# Reading a nanobody interface with a YCII-related protein

The starting design is a nanobody that meets its target, a YCII-related domain-containing protein from Actinomycetes, mainly through its CDR3 loop, with CDR1 alongside.

Target: MPRFMGFVRMEEGIGTPPQALFDAMDAHIGERAAKGVFLDGGGLYGTEDAVNFVVRQGEVSRVDGPYAEAKEVVGGWAIMQYDTLEEAVADQREFAELHAKYWPEATVVATLRQISTGPEAPGD

Starting nanobody: QLQLVESGGGLVQAGGSMRLSCAASGTIFIDEMGWHRQAPGKQRELVAKIRGGSTDYDDSVKGRFTISRDNTKNTVYLQMNSLKVEDTAVYYCAAEYSFPYIKEYWGQGTQVTVSS

Modelled complex:
């Protein structure tokens, strides 16, 4: 079954979502978990403790957070499975609409990317 | 809305034992649960936390306190043995809701008083 990674991305320092959004997300995700659609997920702390190793021209350097003036950071992630891309897109749209309804002042990007299934078998 | 309901506090003599309970309502995404305490005139401090099967304890309670969790009831317990007068504090249950945004929830607190 195709798997997808979802991300929520926002400007660092955007604040805490309203409780109404937390309640709506809990219901939405709980329904998907019960159906086996939502497999795993989590939130990420801010970039203050982030660690980056930058590789450039064969050299490795370490650049730690916080990210100066970052306009977009990943706040949360999910792994989901659906029979089709269309189903995944529909659920991601619904998740985004919860944000529009309960947190209209925020700018949040709900990104959906399919997880690689590896190379296809030869001769199919 | 997630709510945390604590129980089990009270008065106990030094050297005694007590068990605290905290039940969380209504969510599947409580990653971490734990206990903090606040003694008079002090800042709130971590006592113990549990995430999955992993536990972490403040050094002052290691070997005396045990945290455990019943995921089927979304309930965390703190077994406190060999209690000392220094353990006297208000004990707060805490939970972290962590998807896709992080939010901490706190109980109302329960008083534990250890008399000498």

Numbering runs sequentially along each chain and follows no antibody scheme. In CDR3, Phe99, Pro100 and Tyr101 occupy a largely hydrophobic cleft between the target's helices and strands. Nanobody Glu96, Ser98 and Ile102 lie along target Gly43 to Tyr45, while Tyr97, Lys103, Tyr105 and CDR1 face the target helix bearing Gln19, Phe22 and Asp26.

All structures and outcomes here come from computational prediction and scoring of the interface, with nothing measured. Each round mutates the best nanobody so far, called the parent.

## CDR3 and its flanks

Round 1. What does Tyr97→Phe/Ser98→Asp/Tyr105→Pro do?

Result: The variant scores below the parent. Tyr97 lay against target Phe22 and Asp26, Ser98 paired its backbone with target Gly43, and Tyr105 hydrogen-bonded to target Gln19. No reliable pose emerges to show what replaces these contacts. Proline cannot supply tyrosine's hydrogen bond, but any of the mutations could be responsible.

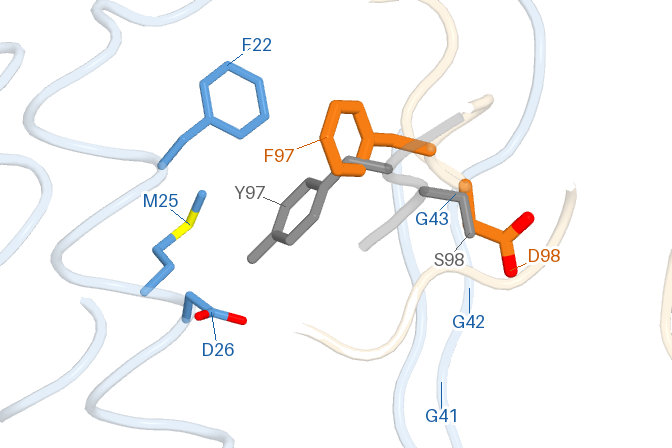
Tyr97→Phe/Ser98→Asp is overlaid on the parent's pose, with old side chains gray, new ones orange, and target residues, including Phe22, Asp26 and Gly43, blue. Dashes in these pictures mark polar contacts in a single prediction; some don't hold up in repeat predictions, and the text doesn't count them.

Round 2. How does Glu96→Tyr/Phe99→Ser fare?

Result: It scores below the parent and cannot be placed with confidence. Glu96 hydrogen-bonded to target Tyr45, and Phe99 nestled among target Ile29, Phe38, Trp77 and Ala78. Small, polar serine plausibly covers that greasy surface poorly.

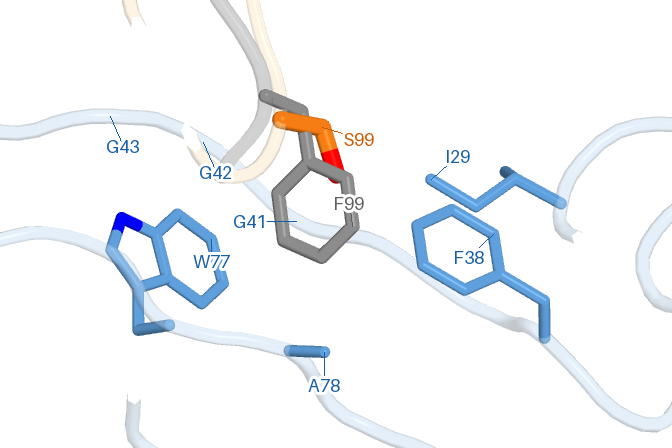
Phe99→Ser is shown with target Ile29, Phe38, Trp77 and Ala78.

Round 3. What follows from Tyr97→Val/Tyr105→Asp?

Result: This pair scores below the parent. Both tyrosines met the target helix, at Phe22 and Asp26 for the first and Gln19 for the second. The shorter replacements may fail to reach it, though the new pose is too uncertain to tell.

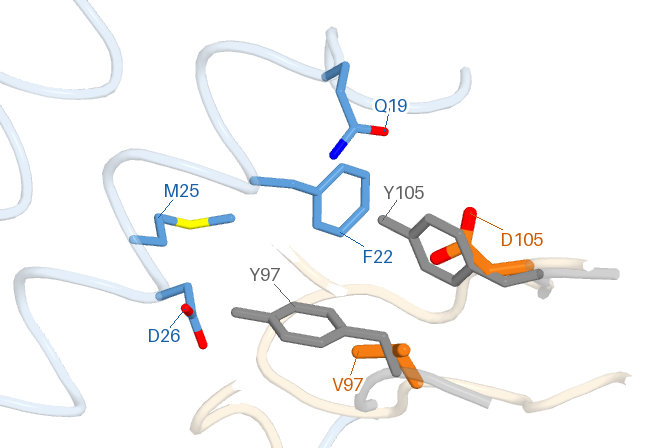
Tyr97→Val/Tyr105→Asp appears beside target Gln19, Phe22 and Asp26.

Round 4. Where does Tyr101→Asp/Ile102→Leu land?

Result: It scores below the parent, without a dependable pose. Tyr101 filled a pocket lined by target Val8, Met10, Pro17, Phe22, Met25 and Trp103, and hydrogen-bonded to target His99. Ile102 rested on target Gly43, Leu44 and Tyr45. Burying aspartate's charge in the pocket would probably be costly, although the leucine may also contribute.

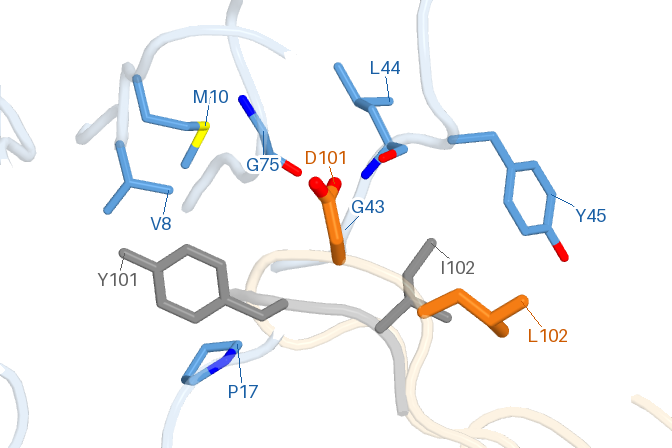
Tyr101→Asp/Ile102→Leu is overlaid on the parent's pose near target Val8, Met10, Leu44 and Tyr45.

Round 5. What happens with Phe99→Ile/Tyr101→Thr/Ile102→Met?

Result: The combination scores below the parent, and its placement is unresolved. It removes the rings that met target Phe38 and Trp103 and alters the side chain beside target Leu44. Threonine may leave much of the Tyr101 pocket empty.

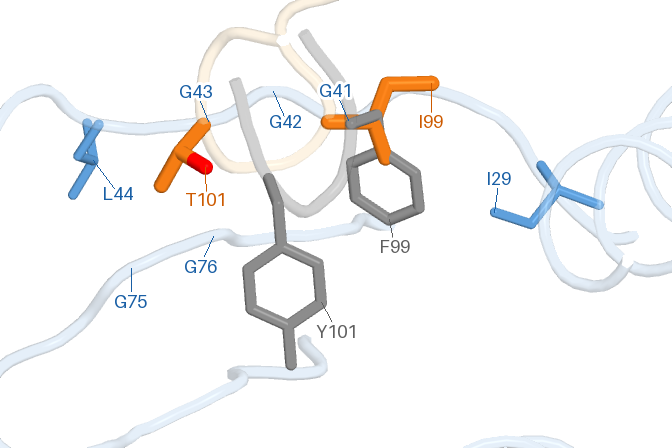
Phe99→Ile/Tyr101→Thr is overlaid on the parent's pose near target Ile29, Gly42, Leu44 and Gly76.

Round 6. How does Ile28→Val/Ser98→Tyr compare?

Result: It scores below the parent. Ile28 touched target Gly30, and Ser98 bonded to target Gly43 through its backbone. Tyrosine can make that same backbone bond, so without a trustworthy new pose the contacts leave the drop unexplained.

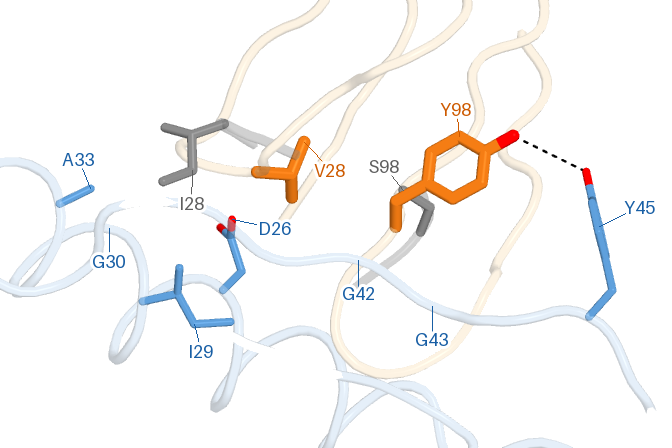
Ile28→Val/Ser98→Tyr is shown with target Gly30, Gly43 and Tyr45.

Round 7. What comes of Tyr97→Arg/Pro100→Phe/Ile102→Val?

Result: The variant scores about level with the parent, which is retained. Arg97 gives up target Phe22 but forms a salt bridge with target Asp26. Where Pro100 touched target Val8, Met25 and Phe95, Phe100 reaches further across the strands and makes backbone hydrogen bonds with target Gly42 and Gly76.

Losses may offset these gains. Val102 no longer reaches target Leu44 or Tyr45, Thr27 loses its hydrogen bond to target Asp26, and Phe99 leaves target Gly42 and Trp77.

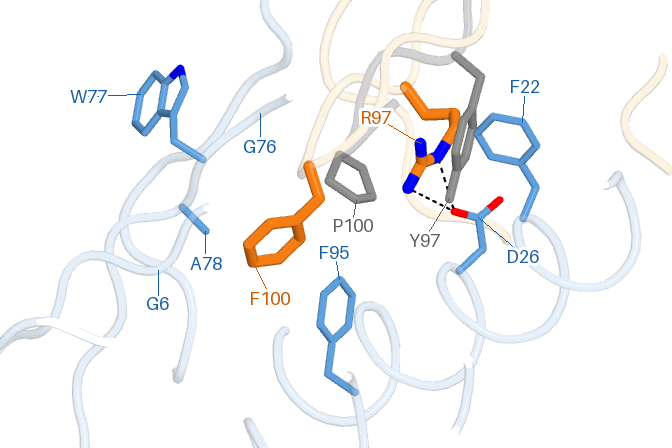
Tyr97→Arg/Pro100→Phe appears with target Asp26, Gly76, Trp77 and Phe95.

## CDR1 and the neighbouring cleft

Round 8. What does Phe29→Asp/Glu96→His/Phe99→Trp do?

Result: It scores below the parent and yields no reliable pose. Nanobody Phe29 and Phe99 shared target Ile29 and Phe38, while Glu96 bonded to target Tyr45. Aspartate may suit the hydrophobic patch poorly, and tryptophan may crowd it.

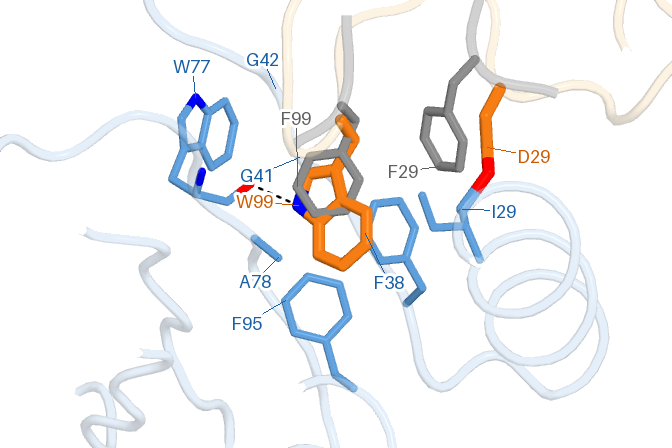
Phe29→Asp/Phe99→Trp is shown with target Ile29, Phe38 and Trp77.

Round 9. How does Thr27→Ala/Ile102→Phe fare?

Result: The pair scores below the parent, with its position on the target uncertain. Alanine lacks the hydroxyl that Thr27 offered target Asp26, and phenylalanine may be too bulky for the spot Ile102 held against target Gly43 to Tyr45.

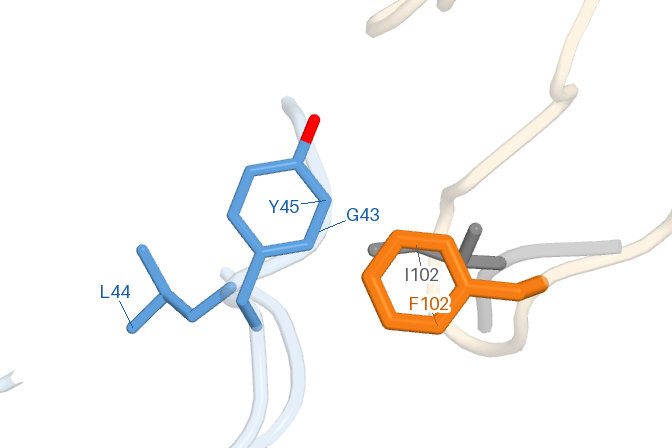
Ile102→Phe appears beside target Gly43, Leu44 and Tyr45.

Round 10. What follows from Thr27→Ile/Glu96→Ile/Phe99→Tyr?

Result: It scores roughly even with the parent and is not kept. Ile27 only grazes target Asp26, and Ile96 has no lasting contact in place of the bond to target Tyr45. Tyr99 keeps the old ring's contacts and adds target Gly76 and Phe95, while nanobody Phe29 gains a backbone hydrogen bond to target Asp26. These gains may balance the lost hydrogen bonds.

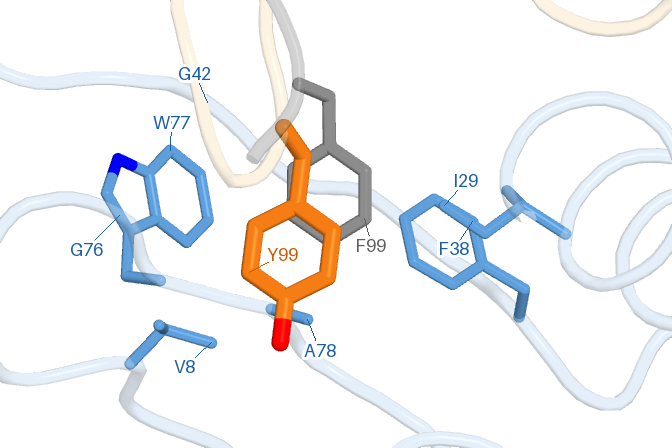
Phe99→Tyr is shown among target Ile29, Phe38, Gly76 and Trp77.

Round 11. What happens with Pro100→Phe alone?

Result: It scores above the parent and is carried forward. Phe100 keeps proline's contacts with target Val8 and Phe95, leaves Met25, and adds target Gly6, Phe7, Ile29, Gly76, Trp77 and Ala78. Its backbone also hydrogen-bonds with those of target Gly42 and Gly76.

Proline has no backbone NH to donate, so the mutation probably helps both by allowing strand pairing and by filling the cleft. Phe99 again leaves target Gly42 and Trp77, apparently an affordable loss. The comparison suggests that the accompanying mutations in round 7 cancelled this benefit.

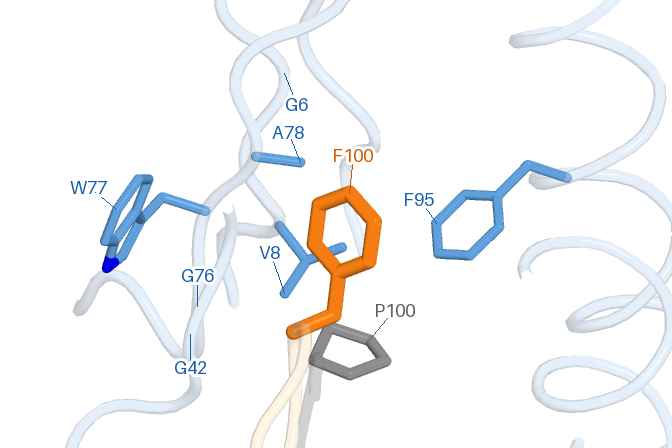
Pro100→Phe appears with target Val8, Gly42, Gly76, Trp77 and Phe95.

Round 12. Where does Ser98→Gln/Phe99→Asn/Tyr101→Ser land?

Result: It scores far below the parent, with no credible pose. Ser98 bonded to the backbone of target Gly43, Phe99 covered target Ile29 and Phe38, and Tyr101 filled the pocket by target His99. Polar replacements for both rings probably strip away much of the hydrophobic contact.

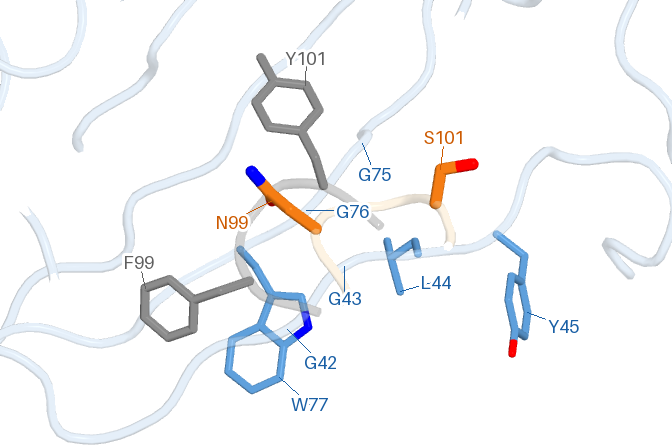
Phe99→Asn/Tyr101→Ser is overlaid on the parent's pose near target Gly42, Leu44, Gly76 and Trp77.

## The helix around target Asp26

Round 13. What does Thr27→Phe do alone?

Result: The variant scores about the same, so the parent stays. Position 27 trades its hydrogen bond to target Asp26 for packing against that residue, and Phe100 loses touch with target Ile29. The threonine's bond appears replaceable.

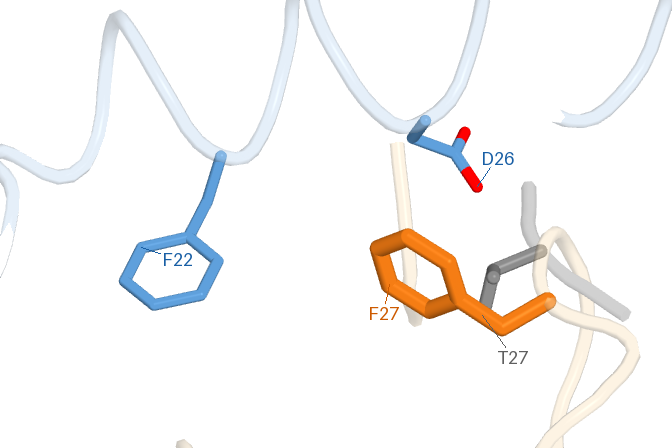
Thr27→Phe is shown beside target Phe22 and Asp26.

Round 14. How does Gly26→Pro/Phe29→Ile/Tyr105→Asn compare?

Result: This set scores far below the parent and cannot be reliably positioned. Nanobody Gly26 brushed target Asp26, Phe29 lay on target Ile29 and Ala33, and Tyr105 bonded to target Gln19. Proline may distort CDR1 while the smaller side chains loosen contact along the helix, but the effects cannot be separated.

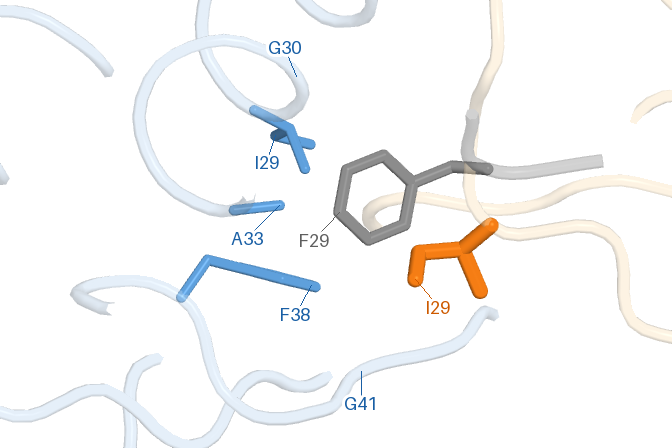
Phe29→Ile appears with target Ile29, Ala33 and Phe38.

Round 15. What comes of Thr27→Phe/Tyr97→Arg/Phe99→Val?

Result: It scores above the parent, and all three mutations are kept. Phe27 replaces the hydrogen bond with packing against target Asp26 and Ile29. Arg97 retains tyrosine's contact with target Phe22 and adds a salt bridge to Asp26. Val99 still covers target Ile29, Phe38 and Gly41, though no longer Ala78.

Charge pairing may help, and a smaller residue at 99 may sit more easily beside Phe100. No single mutation earns the credit, and both Phe27 and Arg97 have appeared in variants that only tied.

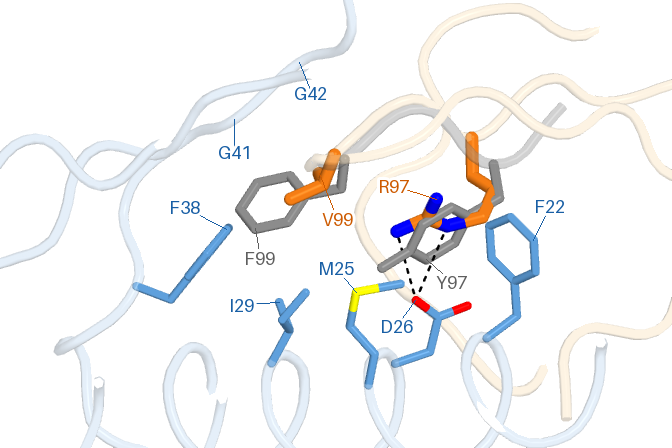
Tyr97→Arg/Phe99→Val is shown with target Phe22, Asp26, Ile29 and Phe38.

## Along the glycine-rich strand

Round 16. How does Asp31→Ser/Phe100→Tyr fare?

Result: The pair scores above the parent and replaces it. Asp31 skimmed target Gly41, whereas Ser31 makes no consistent contact. Tyr100 preserves the backbone bonds to target Gly42 and Gly76 and most of the ring's packing, but loses target Gly6 and Met25. The contacts do not explain the gain, which could come from either mutation.

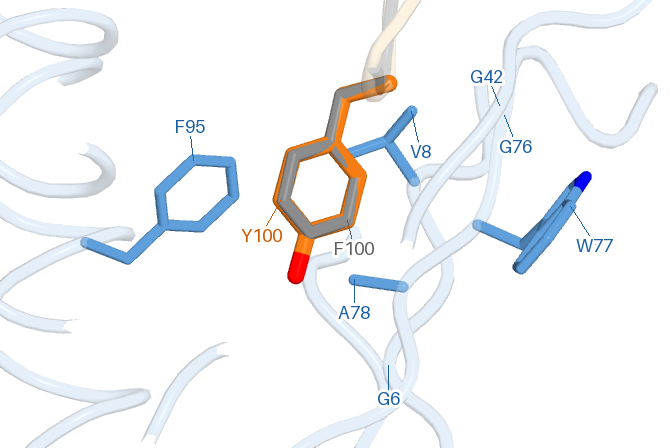
Phe100→Tyr appears among target Val8, Gly42, Gly76, Trp77 and Phe95.

Round 17. What follows from Phe29→Tyr/Ser98→Tyr?

Result: The variant scores below the parent and is set aside. Tyr29 keeps target Ile29, Ala33 and Phe38 but loses Asp40. Tyr98 retains the backbone bond to target Gly43 and adds contact with Gly42. These small shifts give no clear cause, and show that added contact need not mean a better design.

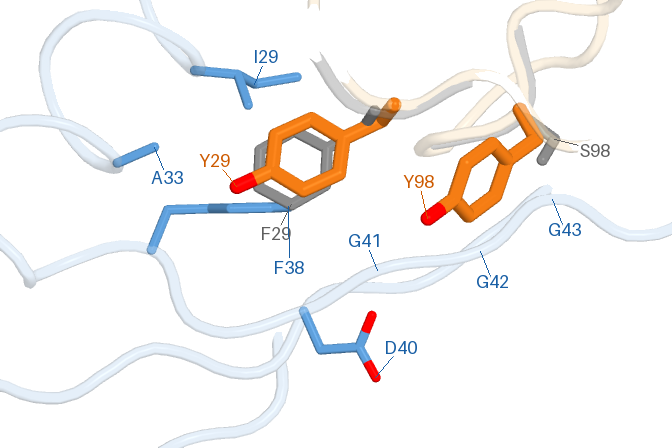
Phe29→Tyr/Ser98→Tyr is shown with target Phe38, Asp40, Gly42 and Gly43.

## The whole interface

The best design comes from round 16 and carries Thr27→Phe/Asp31→Ser/Tyr97→Arg/Phe99→Val/Pro100→Tyr. It scores far above the start, and its interface is predicted with moderate confidence.

Final nanobody: QLQLVESGGGLVQAGGSMRLSCAASGFIFISEMGWHRQAPGKQRELVAKIRGGSTDYDDSVKGRFTISRDNTKNTVYLQMNSLKVEDTAVYYCAAERSVYYIKEYWGQGTQVTVSS

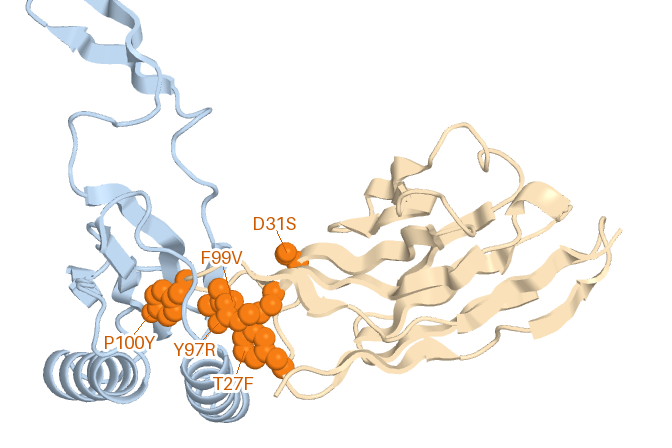
The final complex shows the target in pale blue and the nanobody in pale orange, with side chains that differ from the start as orange spheres.

The predictions favor an aromatic residue at nanobody position 100, with its ring against target Val8, Trp77 and Phe95 and its backbone paired with target Gly42 and Gly76. Replacing proline here is the only gain traced to a single mutation. Beside it, they favor keeping Tyr101 in the pocket by target His99 and Ile102 against target Leu44 and Tyr45, with a hydrophobic side chain at 99, where valine suffices in the final setting.

Along the helix, the favored combination has Phe27 and Phe29 against target Ile29, Arg97 paired with target Asp26, and Tyr105 bonded to target Gln19. Serine is retained at nanobody position 98, where every replacement belongs to a lower-scoring variant.

The predictions argue against small polar or charged residues at nanobody positions 29, 99 and 101, and against losing Tyr105. These cautions come from combined mutations, so they are less certain for any one position.